Engineer: The target is the plasmid stabilization protein ParE from Verrucomicrobiota. The site mixes hydrophobic side chains with acidic and basic ones, so a binder has to cover greasy surface without burying a charge that lacks a partner.

The target sequence: MRKLRILPEVTEDTAEAAEWYDRCGGKALGDRFLDVFYSYLPKILLDADIHRPVYRQFKRILIKPFPYAVYFRIHQEWVVVTLVWHTARNPEKLKELLDGRQRS

The starting nanobody: EVKLVESGGGLVQPGGSLRLSCAASGRPFSRYTMGWYRQTPGKQRDLVAGIIGNVFPEYGDSVKGRFTISRDNTKNTVYLQMNSLKPEDTAVYYCAASKQPDFRVEYFPYWGQGTQVTVSS

Structure prediction before any mutation:
């Protein structure tokens, strides 16, 4: 029904995370992070309506076992994946990034 | 940089099957979105099938239920299984790769040279 759109900034978010895991546990760990992230995309698309917003129109899902959240919003026929965020990072910076990416 | 080489095209009768392969070189293959596109003369390249990561495939409407995309990251290869082929499937089939997890054709900087598929009795 709906279509998925992933902002280019999210590609940068996930690349940065994968590179950090590369340094921590080698390329296999960075690859695993990305595979886990990608495995949630069908679920986000299918279940988008059942999530409650957590900030403005943005909804959130946690990607286990990594300490990251995926932020997305619904716009007409699109589910727009907007931000991938480490759950321990500053929530004020989170809001600034979501606000900035909403305008694009 | 990624280099892509398609194989498996050919002439087949309607109702037949073909399996296309796309061998990728230039790491890292596992982090790329992969797609199969097809083109007839004078027309734009149309998405046939694409896959984000190992788990999120998408298909063009005219091939849903007949074609299956898969990938094997240990062999750096993406496949397109084409069943129940129709004359309308006749085209040059291209493999494409992108770091962007989006199937819009303008987001794919890397393309193979293509392999011809002809479905004719």
């Amino acid at each position: 029904m709906r279509k998925l759109r992933i902002l280019p900034e999210v590609t940068e978010d996930t690349a940065e995370a994968a590179e950090w895991y590369d340094r921590c546990g080698g390329k296999a760990l960075g690859d695993r992070f990305l595979d886990v992230f990608y495995s949630y995309l069908p679920k986000i698309l299918l279940d988008a309506d059942i999530h409650r917003p957590v900030y403005r129109q943005f909804k959130r899902i946690l990607i286990k076992p990594f300490p990251y959240a995926v932020y997305f919003r619904i716009h007409q026929e699109w589910v727009v994946v907007t931000l991938v965020w480490h759950t321990a990072r500053n929530p004020e910076k989170l809001k600034e990034l979501l606000d900035g990416r909403q305008r694009s | 940089e990624v280099k892509l080489v398609e194989s498996g095209g050919g002439l087949v009768q309607p109702g037949g099957s073909l399996r296309l392969s796309c061998a990728a070189s230039g790491r890292p293959f596992s982090r790329y979105t992969m797609g199969w596109y097809r083109q007839t003369p004078g027309k734009q390249r149309d998405l046939v099938a694409g896959i984000i990561g190992n788990v999120f495939p998408e298909y063009g409407d005219s091939v849903k239920g007949r074609f299956t995309i898969s990938r094997d990251n240990t062999k750096n290869t993406v496949y397109l299984q084409m069943n129940s082929l129709k004359p309308e499937d006749t085209a040059v089939y291209y493999c494409a790769a992108s770091k962007q997890p989006d199937f819009r054709v303008e987001y794919f900087p890397y393309w193979g040279q293509g392999t011809q598929v002809t479905v004719s009795s």

Analyst: All structures and outcomes here are computed predictions, plausible but unverified by measurement. Numbering runs sequentially along each chain, with no antibody scheme. Swaps are always in the binder, and each candidate is compared with the parent sequence, the best design so far.

Engineer: For binding to ParE, is Q100→G with Y107→D, both in CDR3, an upgrade or a downgrade?

Analyst: A predicted downgrade. Binder Q100 hydrogen bonds to target T11 and the backbone of target I6, while Y107 has no stable contact. The candidate cannot be placed reliably. Glycine removes the bonding side chain and may loosen the loop, but either swap could contribute.

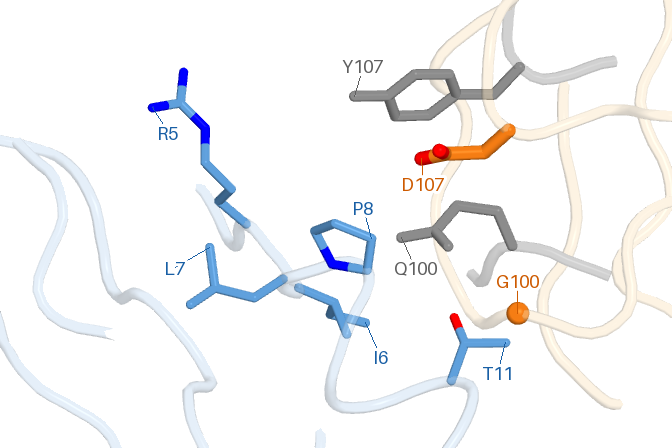
Q100→G and Y107→D near target I6, P8 and T11, with old side chains gray, new ones orange and target residues blue. These views use one predicted model apiece and draw its polar contacts as dashes; the text counts only contacts that most of the models share.

Engineer: Do S30→F in CDR1, plus D102→L and Y107→P in CDR3, strengthen the binder's hold?

Analyst: No, predicted binding gets weaker. Binder S30 only grazes target K27 and D31, and the other two lack steady partners. The new binding mode is uncertain. Phenylalanine may suit those charged neighbours poorly, or proline may distort CDR3.

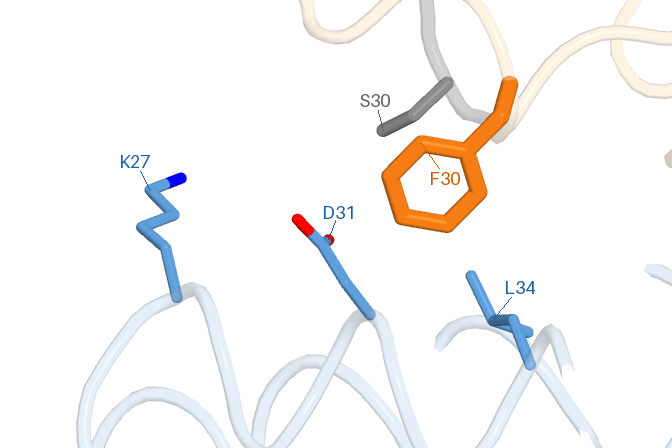
S30→F beside target K27, D31 and L34.

Engineer: Do F56→Y in CDR2, with P101→L and R104→E in CDR3, push affinity up or down?

Analyst: Far up, by prediction, and this becomes the parent sequence. Tyrosine keeps the ring's contacts with target L4, P42 and L45. Proline lies against target I6 and T11, whereas leucine reaches I6 and F37, a more hydrophobic pairing. R104→E removes a positive charge near target R5, though the glutamate finds no steady partner. Better packing and less repulsion may both help.

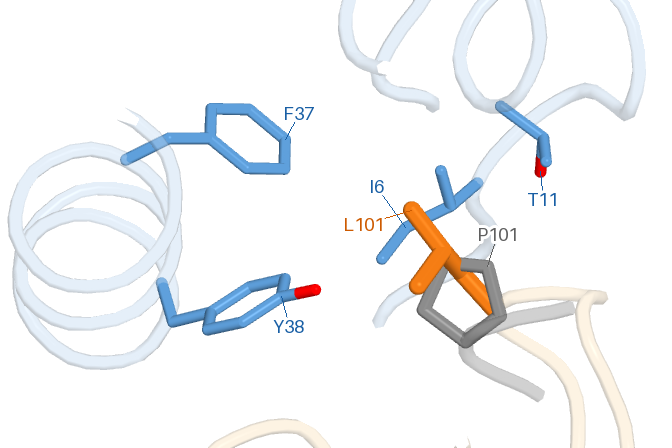
P101→L among target I6, T11, F37 and Y38.

Engineer: Does a candidate with R31→Y in CDR1 and K99→H in CDR3 lose affinity?

Analyst: Yes, much of the predicted affinity is lost. Binder R31 forms salt bridges with target D22 and D31, hydrogen bonds to the target's K27 backbone and rests on its L34. K99 merely brushes target T11. No dependable complex emerges, plausibly because tyrosine cannot replace arginine's charge.

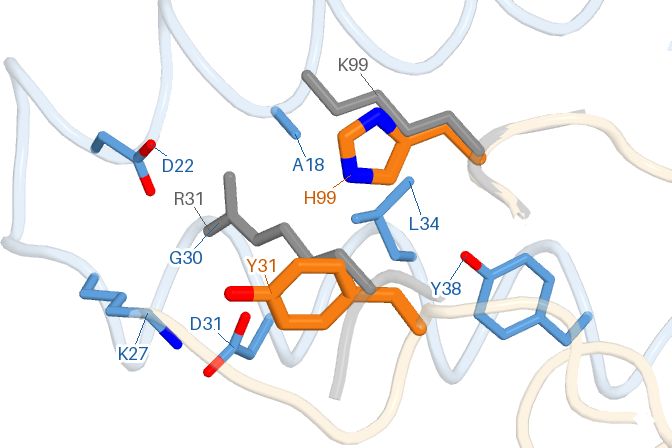
R31→Y and K99→H laid onto the parent's pose, with target D22, K27, D31 and L34.

Engineer: Is P28→E in CDR1 with G53→M in CDR2 an upgrade or a downgrade?

Analyst: A large computed downgrade. Binder P28 skims target K27, and G53 skims target Y38. The candidate has no trustworthy placement, so its contacts offer no explanation. Methionine may need room that glycine does not.

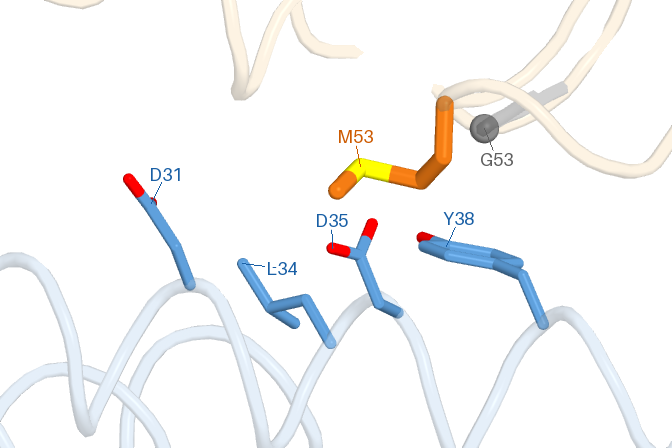
G53→M near target D31, L34, D35 and Y38.

Engineer: Do G53→F and V55→Y in CDR2, together with L101→I, strengthen the hold?

Analyst: No, modelled binding gets much weaker. Binder F53 now meets target L34, D35 and Y38, and Y55 adds target D35 to valine's contact with Y38. I101 keeps target I6 but trades F37 for Y38 and T11, with a backbone hydrogen bond to the latter, while binder Q100 loses its own bond to T11. Covering an acid with rings, or giving up F37, may outweigh the added contact.

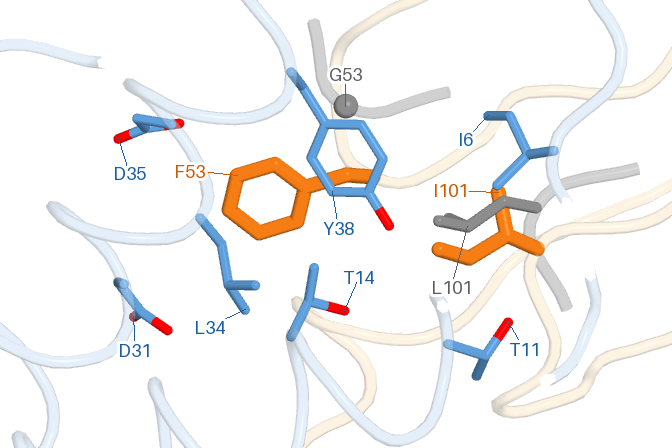
L101→I and G53→F with target I6, T11, L34, D35 and Y38.

Engineer: Which way do P28→Q and Q100→T move affinity?

Analyst: Neither direction, it seems from the prediction, so the parent sequence stays. Binder Q28 sits more fully against target K27 than proline does, while T100 loses glutamine's hydrogen bond to target T11. The effects may cancel, or both may be small.

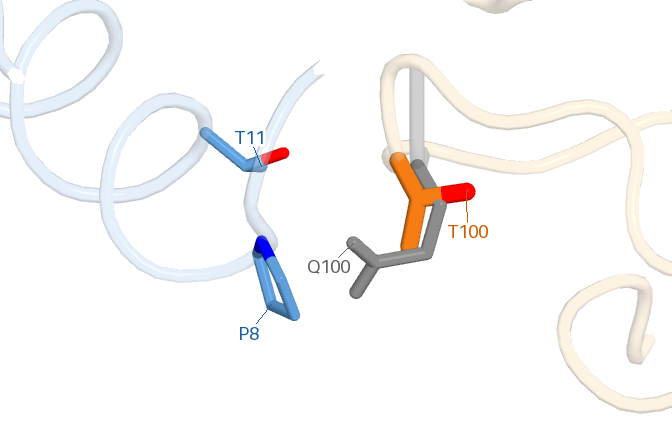
Q100→T beside target P8 and T11.

Engineer: Does R31→Y with I52→L in CDR2 cost affinity?

Analyst: Yes, a large loss is predicted. Arginine's bridges to target D22 and D31 cannot survive, and the side chain resting on target Y38, binder I52, changes shape. The complex is unresolved. Both candidates containing R31→Y fall sharply, which casts suspicion on that swap without clearing I52→L.

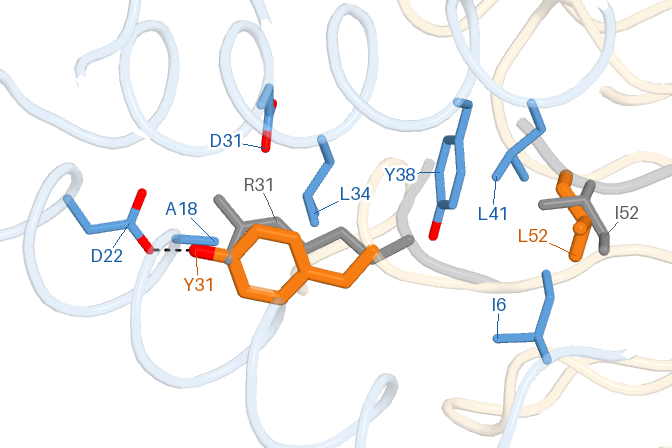
R31→Y and I52→L with target D22, D31, L34 and Y38.

Engineer: Is the combination of R31→W, Y56→I and Q100→F an upgrade or a downgrade?

Analyst: A steep predicted downgrade, with no clear way of docking. It removes the charge facing target D22 and D31, the ring against target L4, P42 and L45, and the amide bonded to target T11. Hydrophobic bulk apparently cannot stand in for that chemistry.

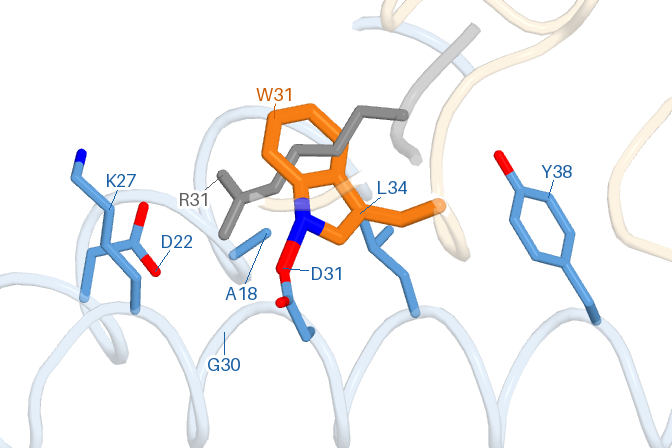
R31→W near target D22, K27, D31 and L34.

Engineer: Do Y56→V and L101→I tighten the binder's grip?

Analyst: No, expected binding is far weaker. Binder V56 keeps target P42 and picks up Y38, but leaves L4 and L45. I101 keeps target I6 and again exchanges F37 for T11 and Y38. Both new side chains branch close to the backbone, which may limit their reach.

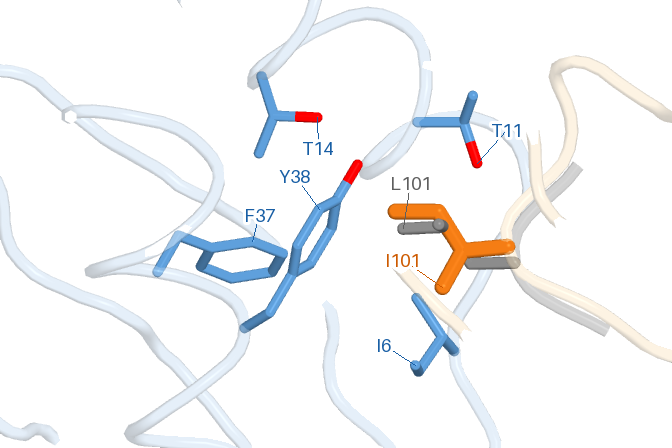
L101→I among target I6, T11, F37 and Y38.

Engineer: Do V55→I and E58→R in CDR2, with K99→I, send affinity up or down?

Analyst: Far down, as modelled. Binder I55 keeps target Y38 and adds S39, while positions 58 and 99 still only graze target L4 and T11, respectively. These small contact changes do not explain the drop.

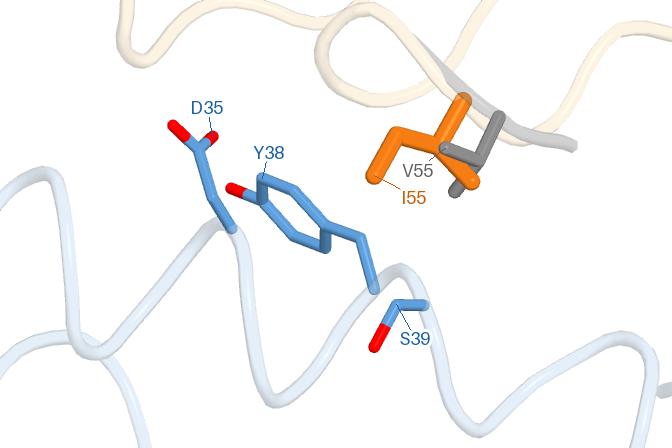
V55→I beside target D35, Y38 and S39.

Engineer: Does the candidate with P28→D and Q100→R lose affinity?

Analyst: No, it gains predicted affinity and becomes the parent sequence. Binder D28 turns a glancing contact with target K27 into a salt bridge. R100 gives up the hydrogen bond to target T11 and only brushes it and P8. The new charge pair is a tempting explanation, but it is not isolated, and the earlier acid at 28, paired with G53→M, accompanies a large loss.

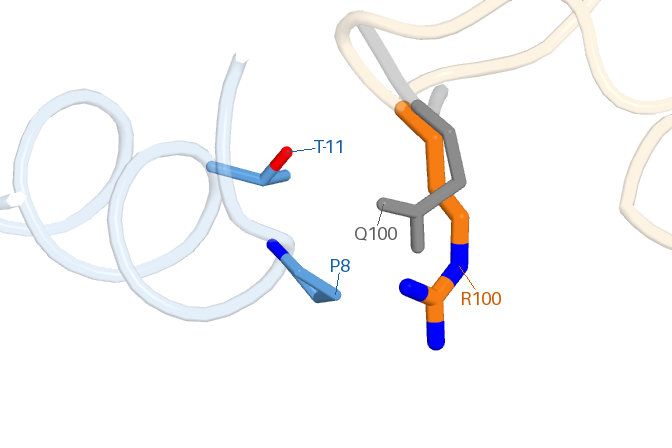
Q100→R beside target P8 and T11.

Engineer: Is I52→T with Y56→D an upgrade or a downgrade?

Analyst: A major downgrade in the prediction. In this parent, binder I52 leans on target Y38 and Y56 on target L4. The candidate settles into no credible arrangement. Small polar replacements probably cover those surfaces poorly, and aspartate is costly to pull out of water.

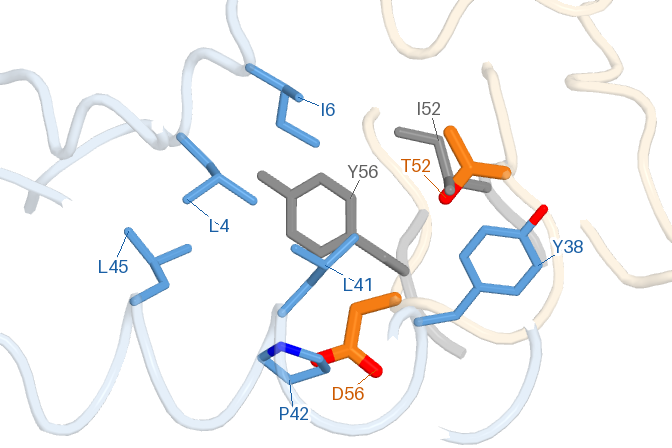
Y56→D and I52→T laid onto the parent's pose, with target L4, Y38, P42 and L45.

Engineer: Do Y56→I and E58→I strengthen binding?

Analyst: No, computed binding weakens greatly. Position 56 shifts from target L4 to L41 and P42, and position 58 loses its faint touch on L4. As with valine, hydrophobicity alone seems insufficient at 56, where a ring's reach may matter.

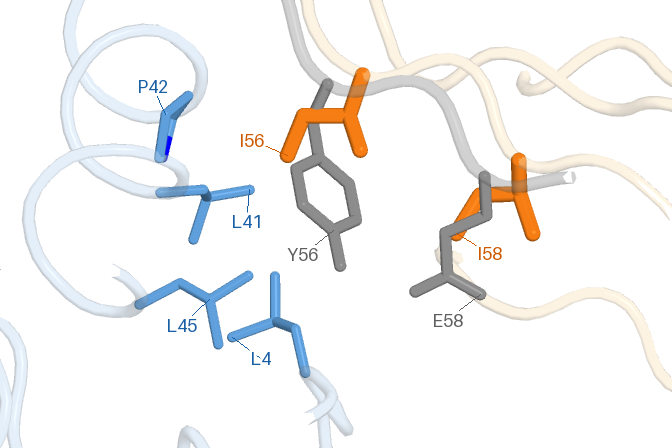
Y56→I and E58→I with target L4, L41, P42 and L45.

Engineer: Do P57→K in CDR2 and Y107→D push affinity up or down?

Analyst: Up, by prediction, and both enter the parent sequence. Neither position has a steady target contact before or after. Nearby, binder Y56 gains target P42 while V55 leaves target Y38. Replacing proline may let CDR2 resettle, though the contacts do not establish a cause. Y107→D also occurs in the weaker candidate with Q100→G, so its companions appear to matter.

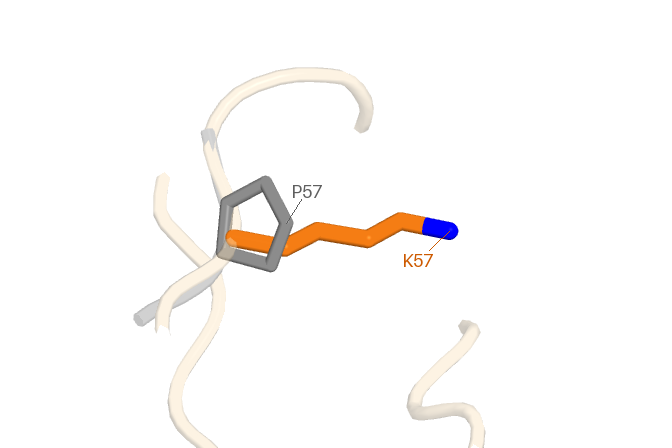
P57→K, with no target residue close enough to draw.

Engineer: Does R31→T with L101→N lose affinity?

Analyst: Yes, the expected loss is large, and the binding geometry becomes uncertain. Threonine cannot form arginine's salt bridges with target D22 and D31. Binder L101 nestles against target I6 and F37, with a backbone hydrogen bond to target T11, and polar asparagine probably suits that hydrophobic spot badly.

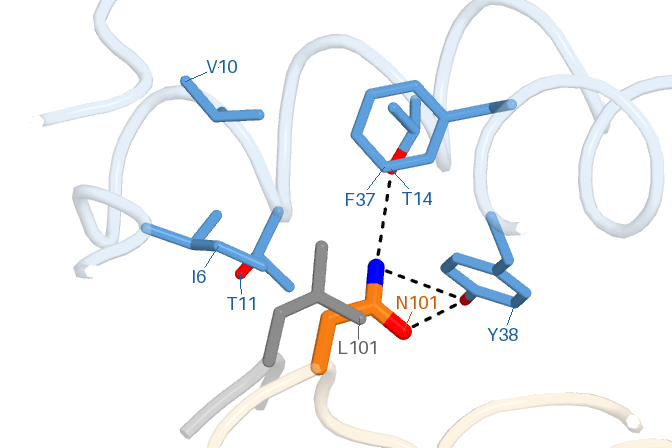
L101→N among target I6, V10, T11 and F37.

Engineer: Is Y56→F, with S98→T and D102→S in CDR3, an upgrade or a downgrade?

Analyst: Neither; a predicted sideways move that leaves the parent sequence in place. Phenylalanine covers target L4, L41, P42 and L45 just as tyrosine does, suggesting the hydroxyl is dispensable. Positions 98 and 102 remain without stable partners. Binder L101 adds target V10, with no evident net benefit.

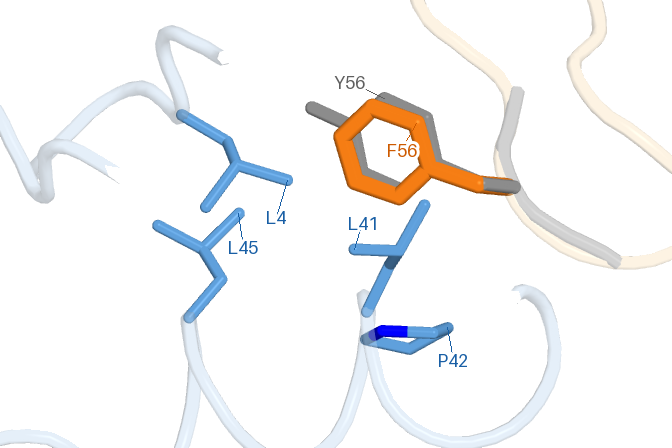
Y56→F against target L4, L41, P42 and L45.

Engineer: Do R31→L and V55→Y strengthen the hold?

Analyst: No, modelled binding gets weaker. Binder L31 retains only target L34, losing the salt bridges and the backbone hydrogen bond. Y55 extends from target P42 to Y38, S39 and D35, hydrogen bonding to that acid. Binder Y56 gains a hydrogen bond to target L4's backbone but leaves P42, and L101 loses its bond to target T11. The new contacts seemingly cannot repay those losses.

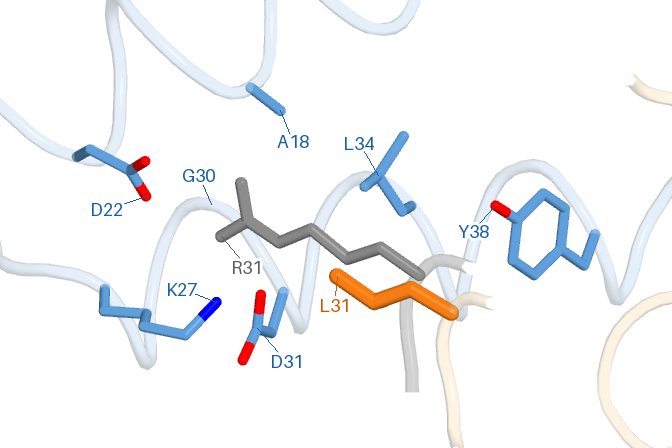
R31→L near target D22, K27, D31 and L34.

Engineer: Which design is best overall?

Analyst: The one carrying P28→D, F56→Y, P57→K, Q100→R, P101→L, R104→E and Y107→D. It is predicted to bind far better than the start, with a confidently modelled interface.

Its sequence: EVKLVESGGGLVQPGGSLRLSCAASGRDFSRYTMGWYRQTPGKQRDLVAGIIGNVYKEYGDSVKGRFTISRDNTKNTVYLQMNSLKPEDTAVYYCAASKRLDFEVEDFPYWGQGTQVTVSS

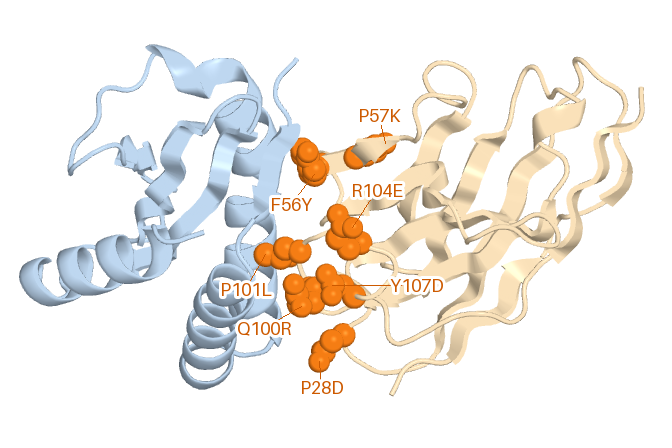
The final complex, with the target pale blue, the binder pale orange and side chains that differ from the start as orange spheres.

Engineer: What does this target want from a binder?

Analyst: The predictions favor matched charges in CDR1: arginine at 31 for target D22 and D31, and aspartate at 28 for target K27. In CDR2 they favor an aromatic ring at 56, tyrosine or phenylalanine, across target L4, L41, P42 and L45, supported by binder I52 on target Y38 and V55 on target P42. In CDR3 they favor leucine at 101 against target I6 and F37. Position 100 is more tolerant, with its arginine ending up against target P8.

They disfavor losing the charge at 31, ringless residues at 56, isoleucine or asparagine at 101, added bulk at 53 or 55, and possibly a positive charge at 104 near target R5. Because the swaps come in groups, each preference is an inference. The recurring theme is to pair the target's charges and fit its hydrophobic surface by shape, since added contact alone does not ensure better predicted binding.